# Designing a minibinder for a HAD family phosphatase

A methionine on a surface helix is the centerpiece of this site on a HAD family phosphatase from an Erysipelotrichia bacterium. Other nonpolar side chains lie around it, mixed with polar groups.

Target sequence: MEIKGVIFDMDGTLTDSECYARDLTLSIFTEKGYPINEQFYNGLIGTNRDTAIKILYEKTKDDKVSAELLDIFAAKMIEAFHNKKIGFKKGAVEIIDYLRFHDIPTVLATSANMMKVISSFNSNNMEVPFSHIVTGDMVKKGKPDPEIFLKAAKLIDIDINNCLVIEDSYHGIEASLASGAITIMVPDLLPPLEEHLQQGVLLKKDLFEALDFIKQNVNL

Starting binder, 67 residues: MNKKERKKKEKKLKKKLAKKLKKLKKELEKRGDKDDAAYVEIFIKNVDKYSVSQLRYIVRVLREYLS

This is the structural model for those sequences.
Amino acid sequence: MEIKGVIFDMDGTLTDSECYARDLTLSIFTEKGYPINEQFYNGLIGTNRDTAIKILYEKTKDDKVSAELLDIFAAKMIEAFHNKKIGFKKGAVEIIDYLRFHDIPTVLATSANMMKVISSFNSNNMEVPFSHIVTGDMVKKGKPDPEIFLKAAKLIDIDINNCLVIEDSYHGIEASLASGAITIMVPDLLPPLEEHLQQGVLLKKDLFEALDFIKQNVNL
Amino acid sequence: MNKKERKKKEKKLKKKLAKKLKKLKKELEKRGDKDDAAYVEIFIKNVDKYSVSQLRYIVRVLREYLS
Repeated sequence: MEIKGVIFDMDGTLTDSECYARDLTLSIFTEKGYPINEQFYNGLIGTNRDTAIKILYEKTKDDKVSAELLDIFAAKMIEAFHNKKIGFKKGAVEIIDYLRFHDIPTVLATSANMMKVISSFNSNNMEVPFSHIVTGDMVKKGKPDPEIFLKAAKLIDIDINNCLVIEDSYHGIEASLASGAITIMVPDLLPPLEEHLQQGVLLKKDLFEALDFIKQNVNL
Repeated sequence: MNKKERKKKEKKLKKKLAKKLKKLKKELEKRGDKDDAAYVEIFIKNVDKYSVSQLRYIVRVLREYLS
């Protein structure tokens, strides 16, 4: 197995944004009269806006109210990034530094928009350190469709089978498996699924362990 | 250049960069990129809290993204 390029998800993989987002969502929904639990919230992880509105309909019974709650959430998340409340996941700096030092091509492949990417790294006093960025609006089909990872591999001119995707979400893992990339899961809020492990997903505790795997499988 | 002169020059540069961000925010709004525009508004409102190099970076990335 030879790794020639690394493709990163952002939220829950490089940034500790999903824990903050969960607590904020539960707080907003309770305040507005639509209390939800963590299990319900877990169903929202990795979804786009349209999918989230459909899921939230179960609680709000009104897509307009669902959209309004998401807008309140978005505004408060922007404020959180500005106030530097959202840090990096354990090992994020170390894995980025290693790849940059050894000139290993990298791509950020995220469902987020561009300013959320910039704000997430600015929250950690860092310019975005990747060769390329693929945002959610740059693809026609979001995760679990493999498009975003295939586009990422094309941008660095590396066969997808020699790309390592690092992800924390079920939709992202499914997109990576469908792309043919080497897939590492670093769990965040969601536990690993046996069906994903049986399909060849590599489970790593954190980005330090993902980095150890990279070191063993790159040809410098 | 003393501390006062450096700070005055820096503040002047930040005002110029804020004007560039306002133009880019309008372009984002024309494209219907409301979420990106909301993030940019926060940088504009808090321009003095960011370094000149951070603001230059944001302007450069936004220009490339919009081109």

That methionine is the target's M115, and the binder's second and third helices meet over it. Every effect described here rests on how a model rates a predicted interface, so structures and outcomes alike are computed, not measured. Each round edits the current lead, the best design so far, and is compared with it.

## Round 1: Y39W, Y50F, Q54A

What happens when two tyrosines become other aromatics and a glutamine shrinks?

Result: Predicted affinity decreases. In the current lead, Y39 on helix 2 rests against target I78, F81, M115, K116 and S119. The binder's loop residue Y50 and helix 3 residue Q54 hydrogen-bond to target H82 and N122, respectively. Both bonding groups are removed, but the variant has no reliable pose to show which edit matters.

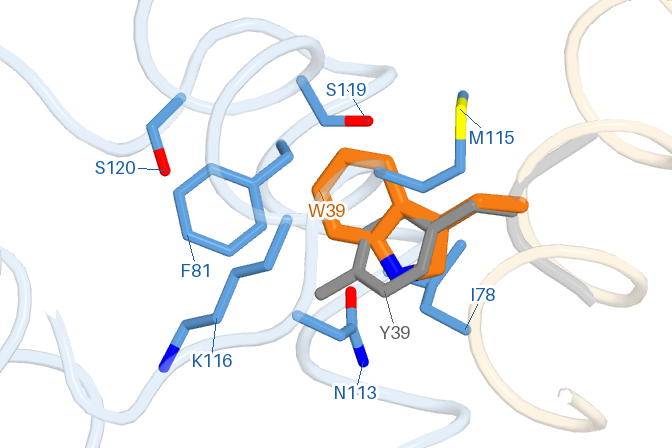
Y39W overlaid on the earlier pose, with the old side chain gray, the new one orange, and target residues including I78, F81 and M115 blue. In every panel, a dashed line is a polar contact in that particular model; the text follows the consensus of the predictions, so the two can differ.

## Round 2: D36V, Y39E, Q54N

How does the binder fare with valine at 36, glutamate at 39 and a shorter amide at 54?

Result: The modelled interaction gets much weaker. Binder D36, on helix 2, touches target N113 and hydrogen-bonds to the M115 backbone, a bond valine's side chain cannot make. Glutamate puts charge where Y39 meets nonpolar surface. Either could hurt, though the variant's placement is uncertain.

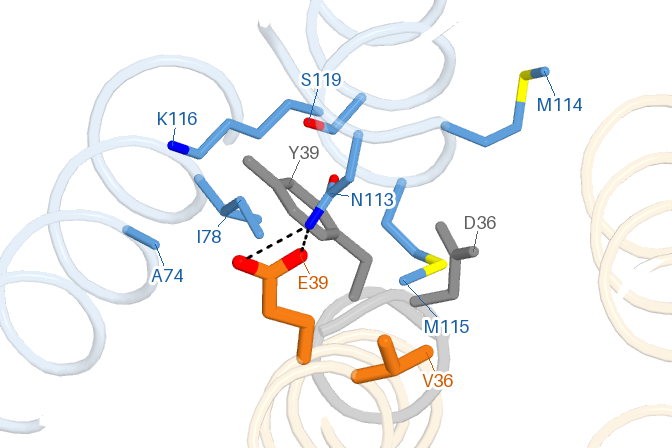
Y39E and D36V, with target I78, N113 and M115.

## Round 3: D36N, Y50F, Q54A

What follows from neutralizing D36 while removing the polar groups of Y50 and Q54?

Result: A large predicted loss. Asparagine could still bond to the target backbone, but the side-chain bonds to target H82 and N122 become impossible. The model settles on no clear arrangement, and the three effects cannot be separated.

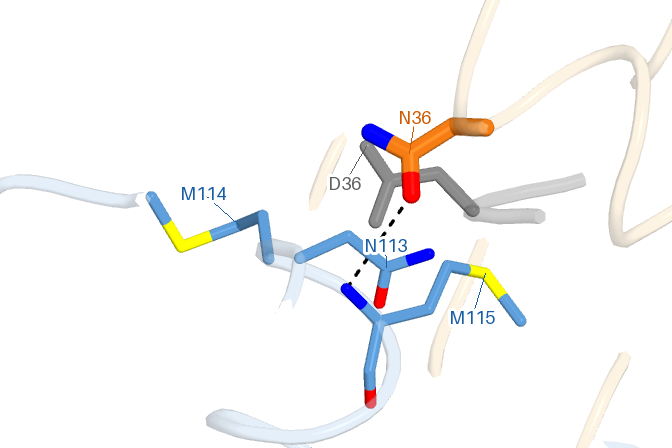
D36N, with target N113, M114 and M115.

## Round 4: I58H, R60K, L62I

How does helix 3 respond to a histidine and two conservative swaps?

Result: Predicted affinity is far lower. In the current lead, I58 only grazes target M115 and I118, R60 grazes target E127, and L62 lies against target M115. A polar ring or altered branching may fit this greasy patch poorly, but no dependable structure confirms it.

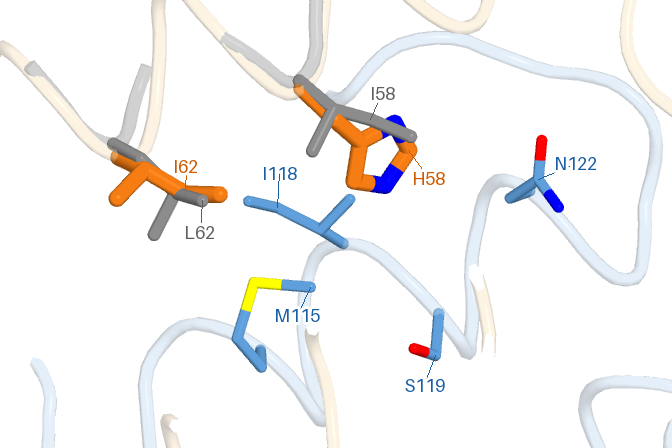
I58H and L62I overlaid on the earlier pose, with target M115, I118, S119 and N122.

## Round 5: Y57N

What does a small amide do in place of this helix 3 tyrosine?

Result: The variant is less likely to bind, by the model. Binder Y57 leans on target E127 and hydrogen-bonds to the V128 backbone. Asparagine is probably too short to do both, although its position is unresolved.

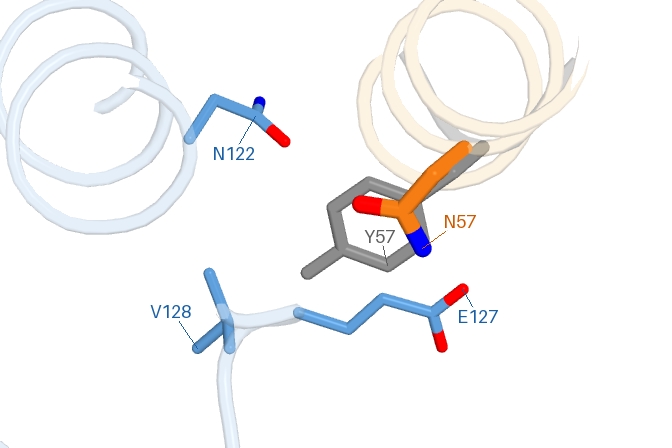
Y57N, with target N122, E127 and V128.

## Round 6: D35T, Y39H, R60A

What if two charges go and the ring at 39 becomes histidine?

Result: Predicted affinity is lower. Binder D35 and R60 only brush target N113 and E127, respectively, whereas Y39 makes broad contact. That makes the smaller, more polar histidine a plausible cause, but it is not isolated and the pose is uncertain.

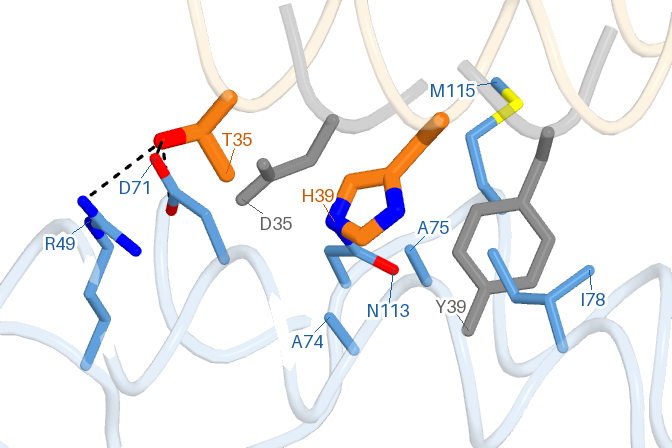
Y39H and D35T, with target residues including I78, N113 and M115.

## Round 7: D35F, V40A, Y65F

What comes of adding a ring at 35 while trimming positions 40 and 65?

Result: Predicted affinity decreases sharply. Binder V40 touches target M115, while Y65 on helix 3 lies against target M114 and M138 and hydrogen-bonds to D137. Alanine offers less surface and phenylalanine lacks the bonding hydroxyl. Without a trustworthy pose, F35 remains a suspect too.

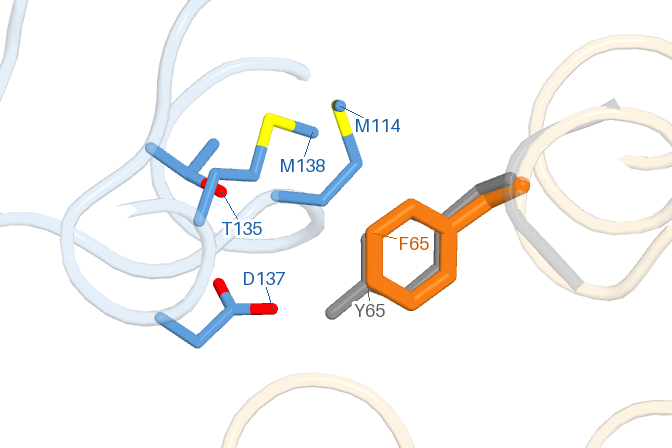
Y65F overlaid on the earlier pose, with target M114, T135, D137 and M138.

## Round 8: L62H

How does histidine compare with leucine at this helix 3 position?

Result: The predicted loss is large. Binder L62 makes nonpolar contact with target M115, and the model cannot place the histidine variant with confidence. Burying a polar ring without a hydrogen-bond partner is a likely penalty.

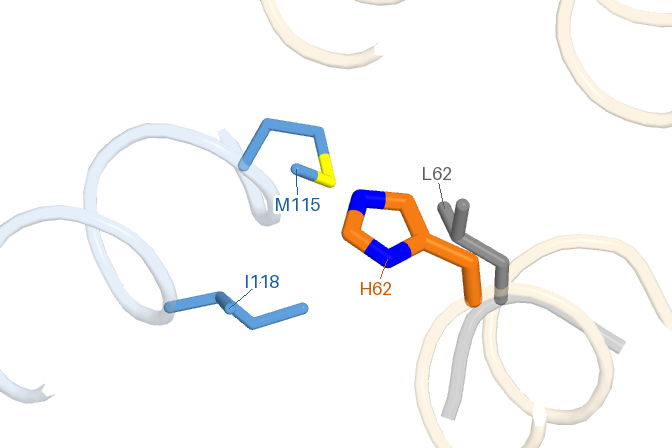
L62H overlaid on the earlier pose, with target M115 and I118.

## Round 9: L62M

How does methionine compare with leucine at the same position?

Result: Predicted affinity increases, and L62M is carried forward in the current lead. Where leucine meets only target M115, methionine reaches M114, M115 and I118. Binder I58 also settles against target M115. The longer, unbranched chain seems to follow this nonpolar surface more closely.

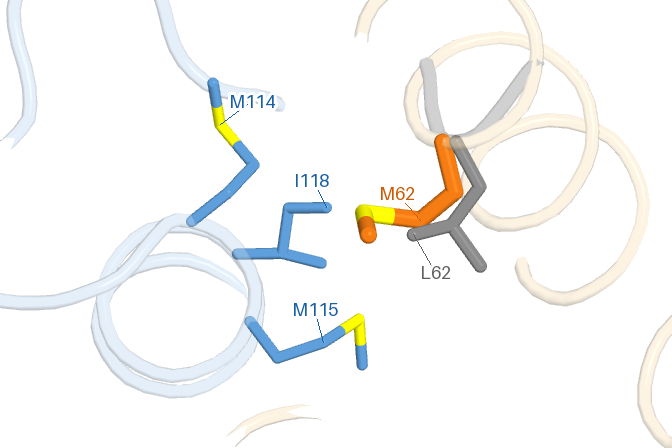
L62M, with target M114, M115 and I118.

## Round 10: Q54A

What is the effect of shortening Q54 alone?

Result: By the model, binding is much less likely. Alanine cannot replace the glutamine's hydrogen bond to target N122, and no reliable pose emerges. In this design, the bond may help hold helix 3 in position.

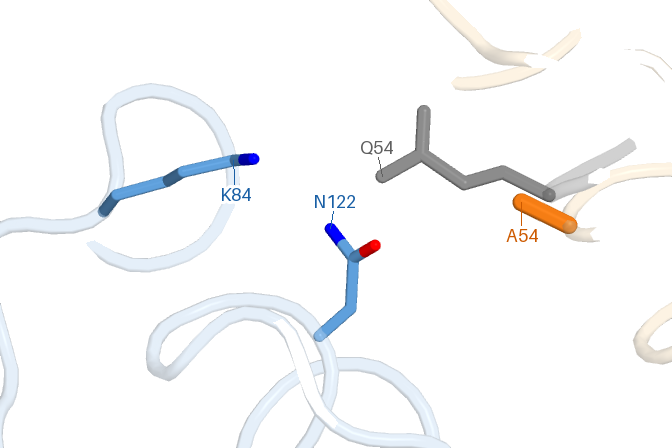
Q54A, with target K84 and N122.

## Round 11: D35Y, V61M, Y65R

What do larger residues at 35 and 61 do alongside arginine at 65?

Result: The modelled interaction gets far weaker. Binder V61 sits against target I118, and Y65 spans target M114, M138 and D137. Arginine might pair with that aspartate but gives up the ring against the methionines, and the other edits could crowd the interface. The uncertain structure leaves these possibilities open.

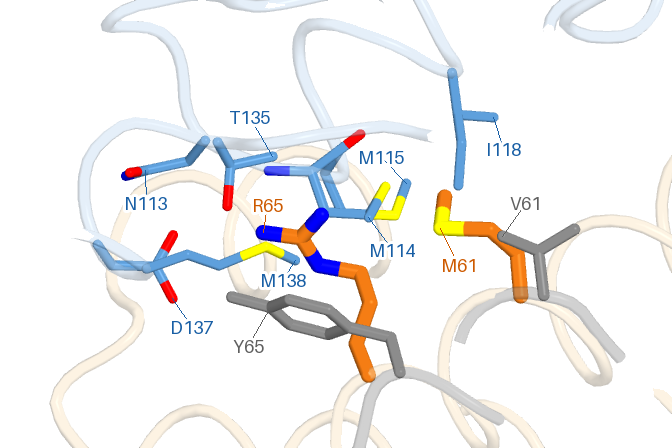
Y65R and V61M overlaid on the earlier pose, with target M114, I118, D137 and M138.

## Round 12: Y50F

What happens when the loop tyrosine loses only its hydroxyl?

Result: Predicted affinity is much lower. The hydrogen bond to target H82 disappears and the binder adopts a different pose, with F50 against target A75. This suggests that the hydroxyl helps set the binder's orientation.

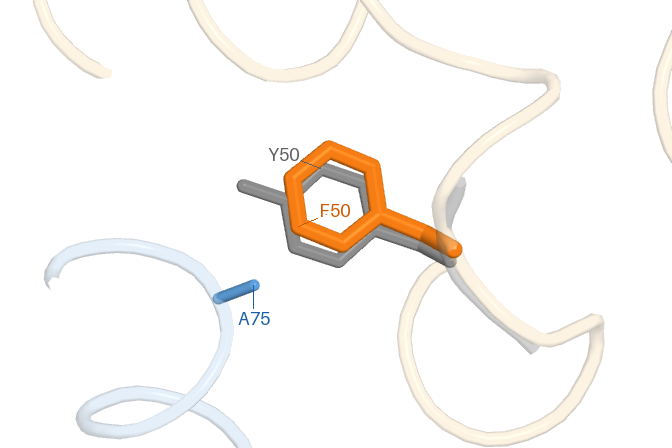
Y50F, with the old binder overlaid on the new pose and target A75 drawn.

## Round 13: Y39N

How does asparagine alone perform at position 39?

Result: It brings a large predicted loss. The binder's tyrosine stretches from target I78 and F81 to M115, K116 and S119. A short polar side chain probably cannot cover that surface, and the model finds no convincing placement.

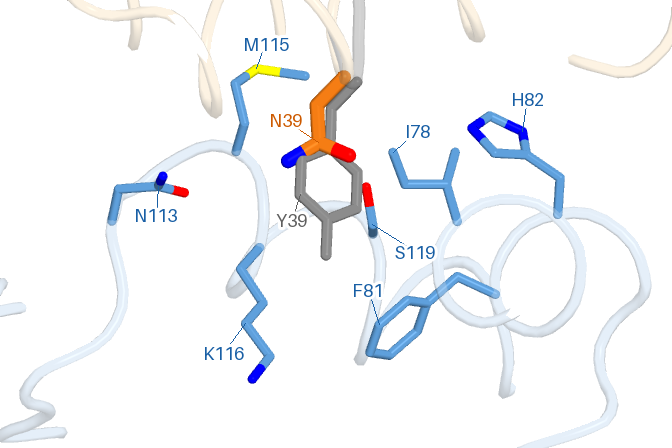
Y39N, with target I78, F81, M115, K116 and S119.

## Round 14: Y39R

And how does the longer arginine perform there?

Result: Predicted affinity again decreases steeply, with no dependable pose. Arginine would bring positive charge near target K116 and the nonpolar residues that the tyrosine covers. Length alone appears to be no substitute for the tyrosine's shape and chemistry.

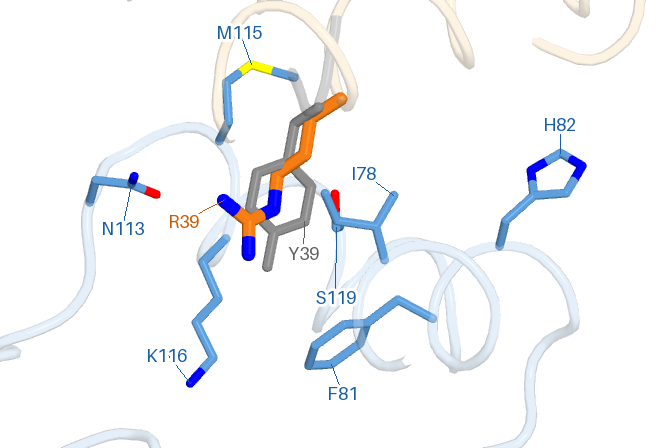
Y39R, with target I78, F81, M115, K116 and S119.

## Round 15: D36N, Q54A, V61L

What happens when Q54A comes with an amide at 36 and leucine at 61?

Result: The modelled interaction gets weaker. Binder N36 keeps the aspartate's contacts, including the bond to the target M115 backbone, and L61 still meets target I118. Binder A54 loses the bond to target N122, a likely cost, although binder Y50 now touches N122 and binder I58 touches target I118. The loss is milder than with Q54A alone, so the companion edits may partly compensate.

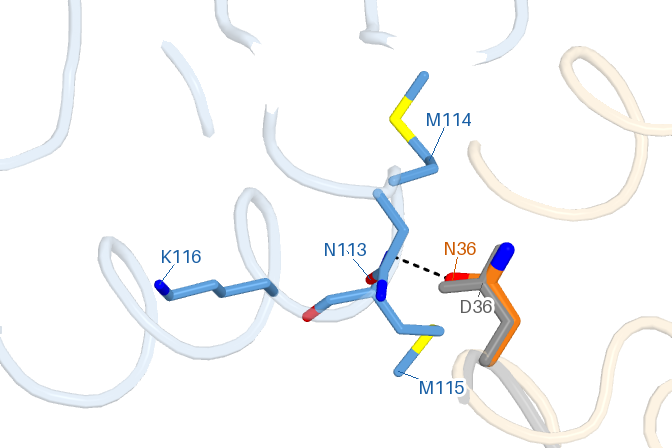
D36N, with target N113, M114, M115 and K116.

## Round 16: D35E, F43Y, K49E

How does helix 2 respond to a longer acid, an added hydroxyl and a charge reversal?

Result: A large predicted gain, and all three edits join the current lead. Binder E35 rests against and hydrogen-bonds to target N113, which aspartate hardly reaches. Binder Y43 keeps the ring contact with target M115 and adds hydrogen bonds to S119 and N122. Binder E49 just brushes target H82, where lysine has no steady contact.

Elsewhere, binder Y57 gains contact with target I118, and binder Q54 gives up its bond to target N122. The new hydrogen bonds plausibly explain the gain, but no edit can be credited alone.

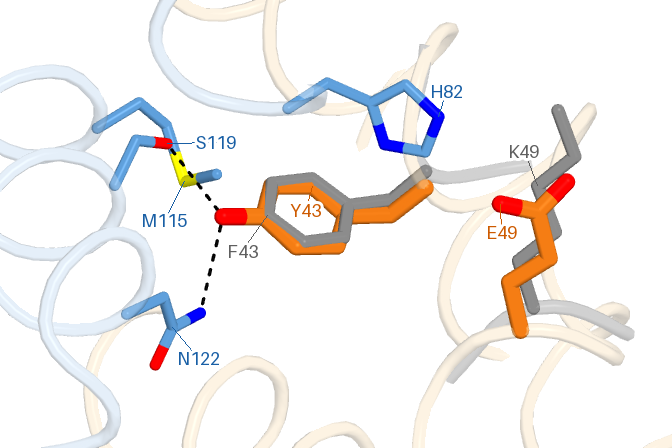
F43Y and K49E, with target H82, M115, S119 and N122.

## Round 17: Y50F

What does removing the Y50 hydroxyl do in this new setting?

Result: Predicted affinity is lower. Binder F50 stays against target H82 but cannot hydrogen-bond to it, and binder V61 loses contact with target M114. The penalty is smaller than in round 12, perhaps because the added helix 2 bonds steady the pose.

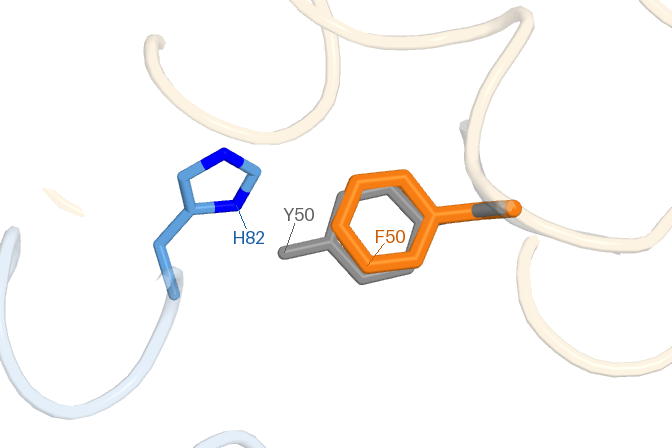
Y50F, with target H82.

## The final design

The best design is the one from round 16, carrying D35E, F43Y, K49E and L62M. Its predicted affinity is far higher than the starting binder's, and its interface is modelled with confidence.

Final sequence: MNKKERKKKEKKLKKKLAKKLKKLKKELEKRGDKEDAAYVEIYIKNVDEYSVSQLRYIVRVMREYLS

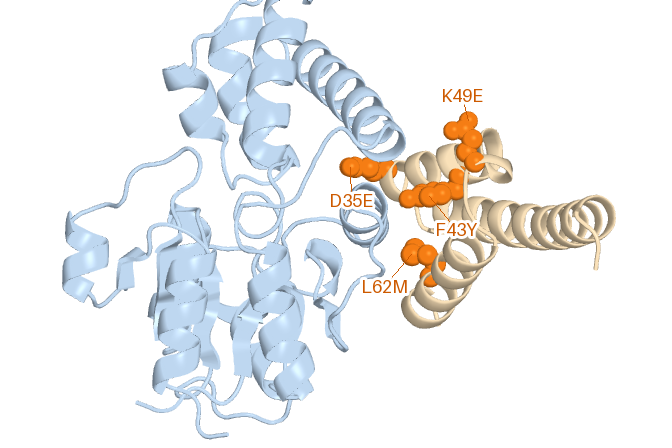
The final complex, with the target pale blue, the binder pale orange and the side chains that differ from the start as orange spheres.

## What this target wants from a binder

The predictions favor a nonpolar cover over target M115, built from binder Y39, V40, Y43, I58 and M62. Tyrosine is the best residue tried at 39, where it also reaches target I78 and F81. Flexible methionine is the best tried at 62, where it joins binder V61 against target M114 and I118.

Around that core, they favor tyrosines that both pack and hydrogen-bond. Binder Y43 bonds to target S119 and N122, Y50 to target H82, Y57 to the target V128 backbone, and Y65 to target D137. Single edits support Y50 and Y57, while the evidence for Y43 and Y65 comes from combined edits. Binder E35 and D36 supply hydrogen-bond acceptors for target N113 and the M115 backbone. Target N122 appears to want a partner, first binder Q54 and later Y43.

The predictions disfavor small polar or charged residues at binder position 39, histidine at 62, asparagine at 57, and removing a bonding group at 50 or 54 with nothing to take its place.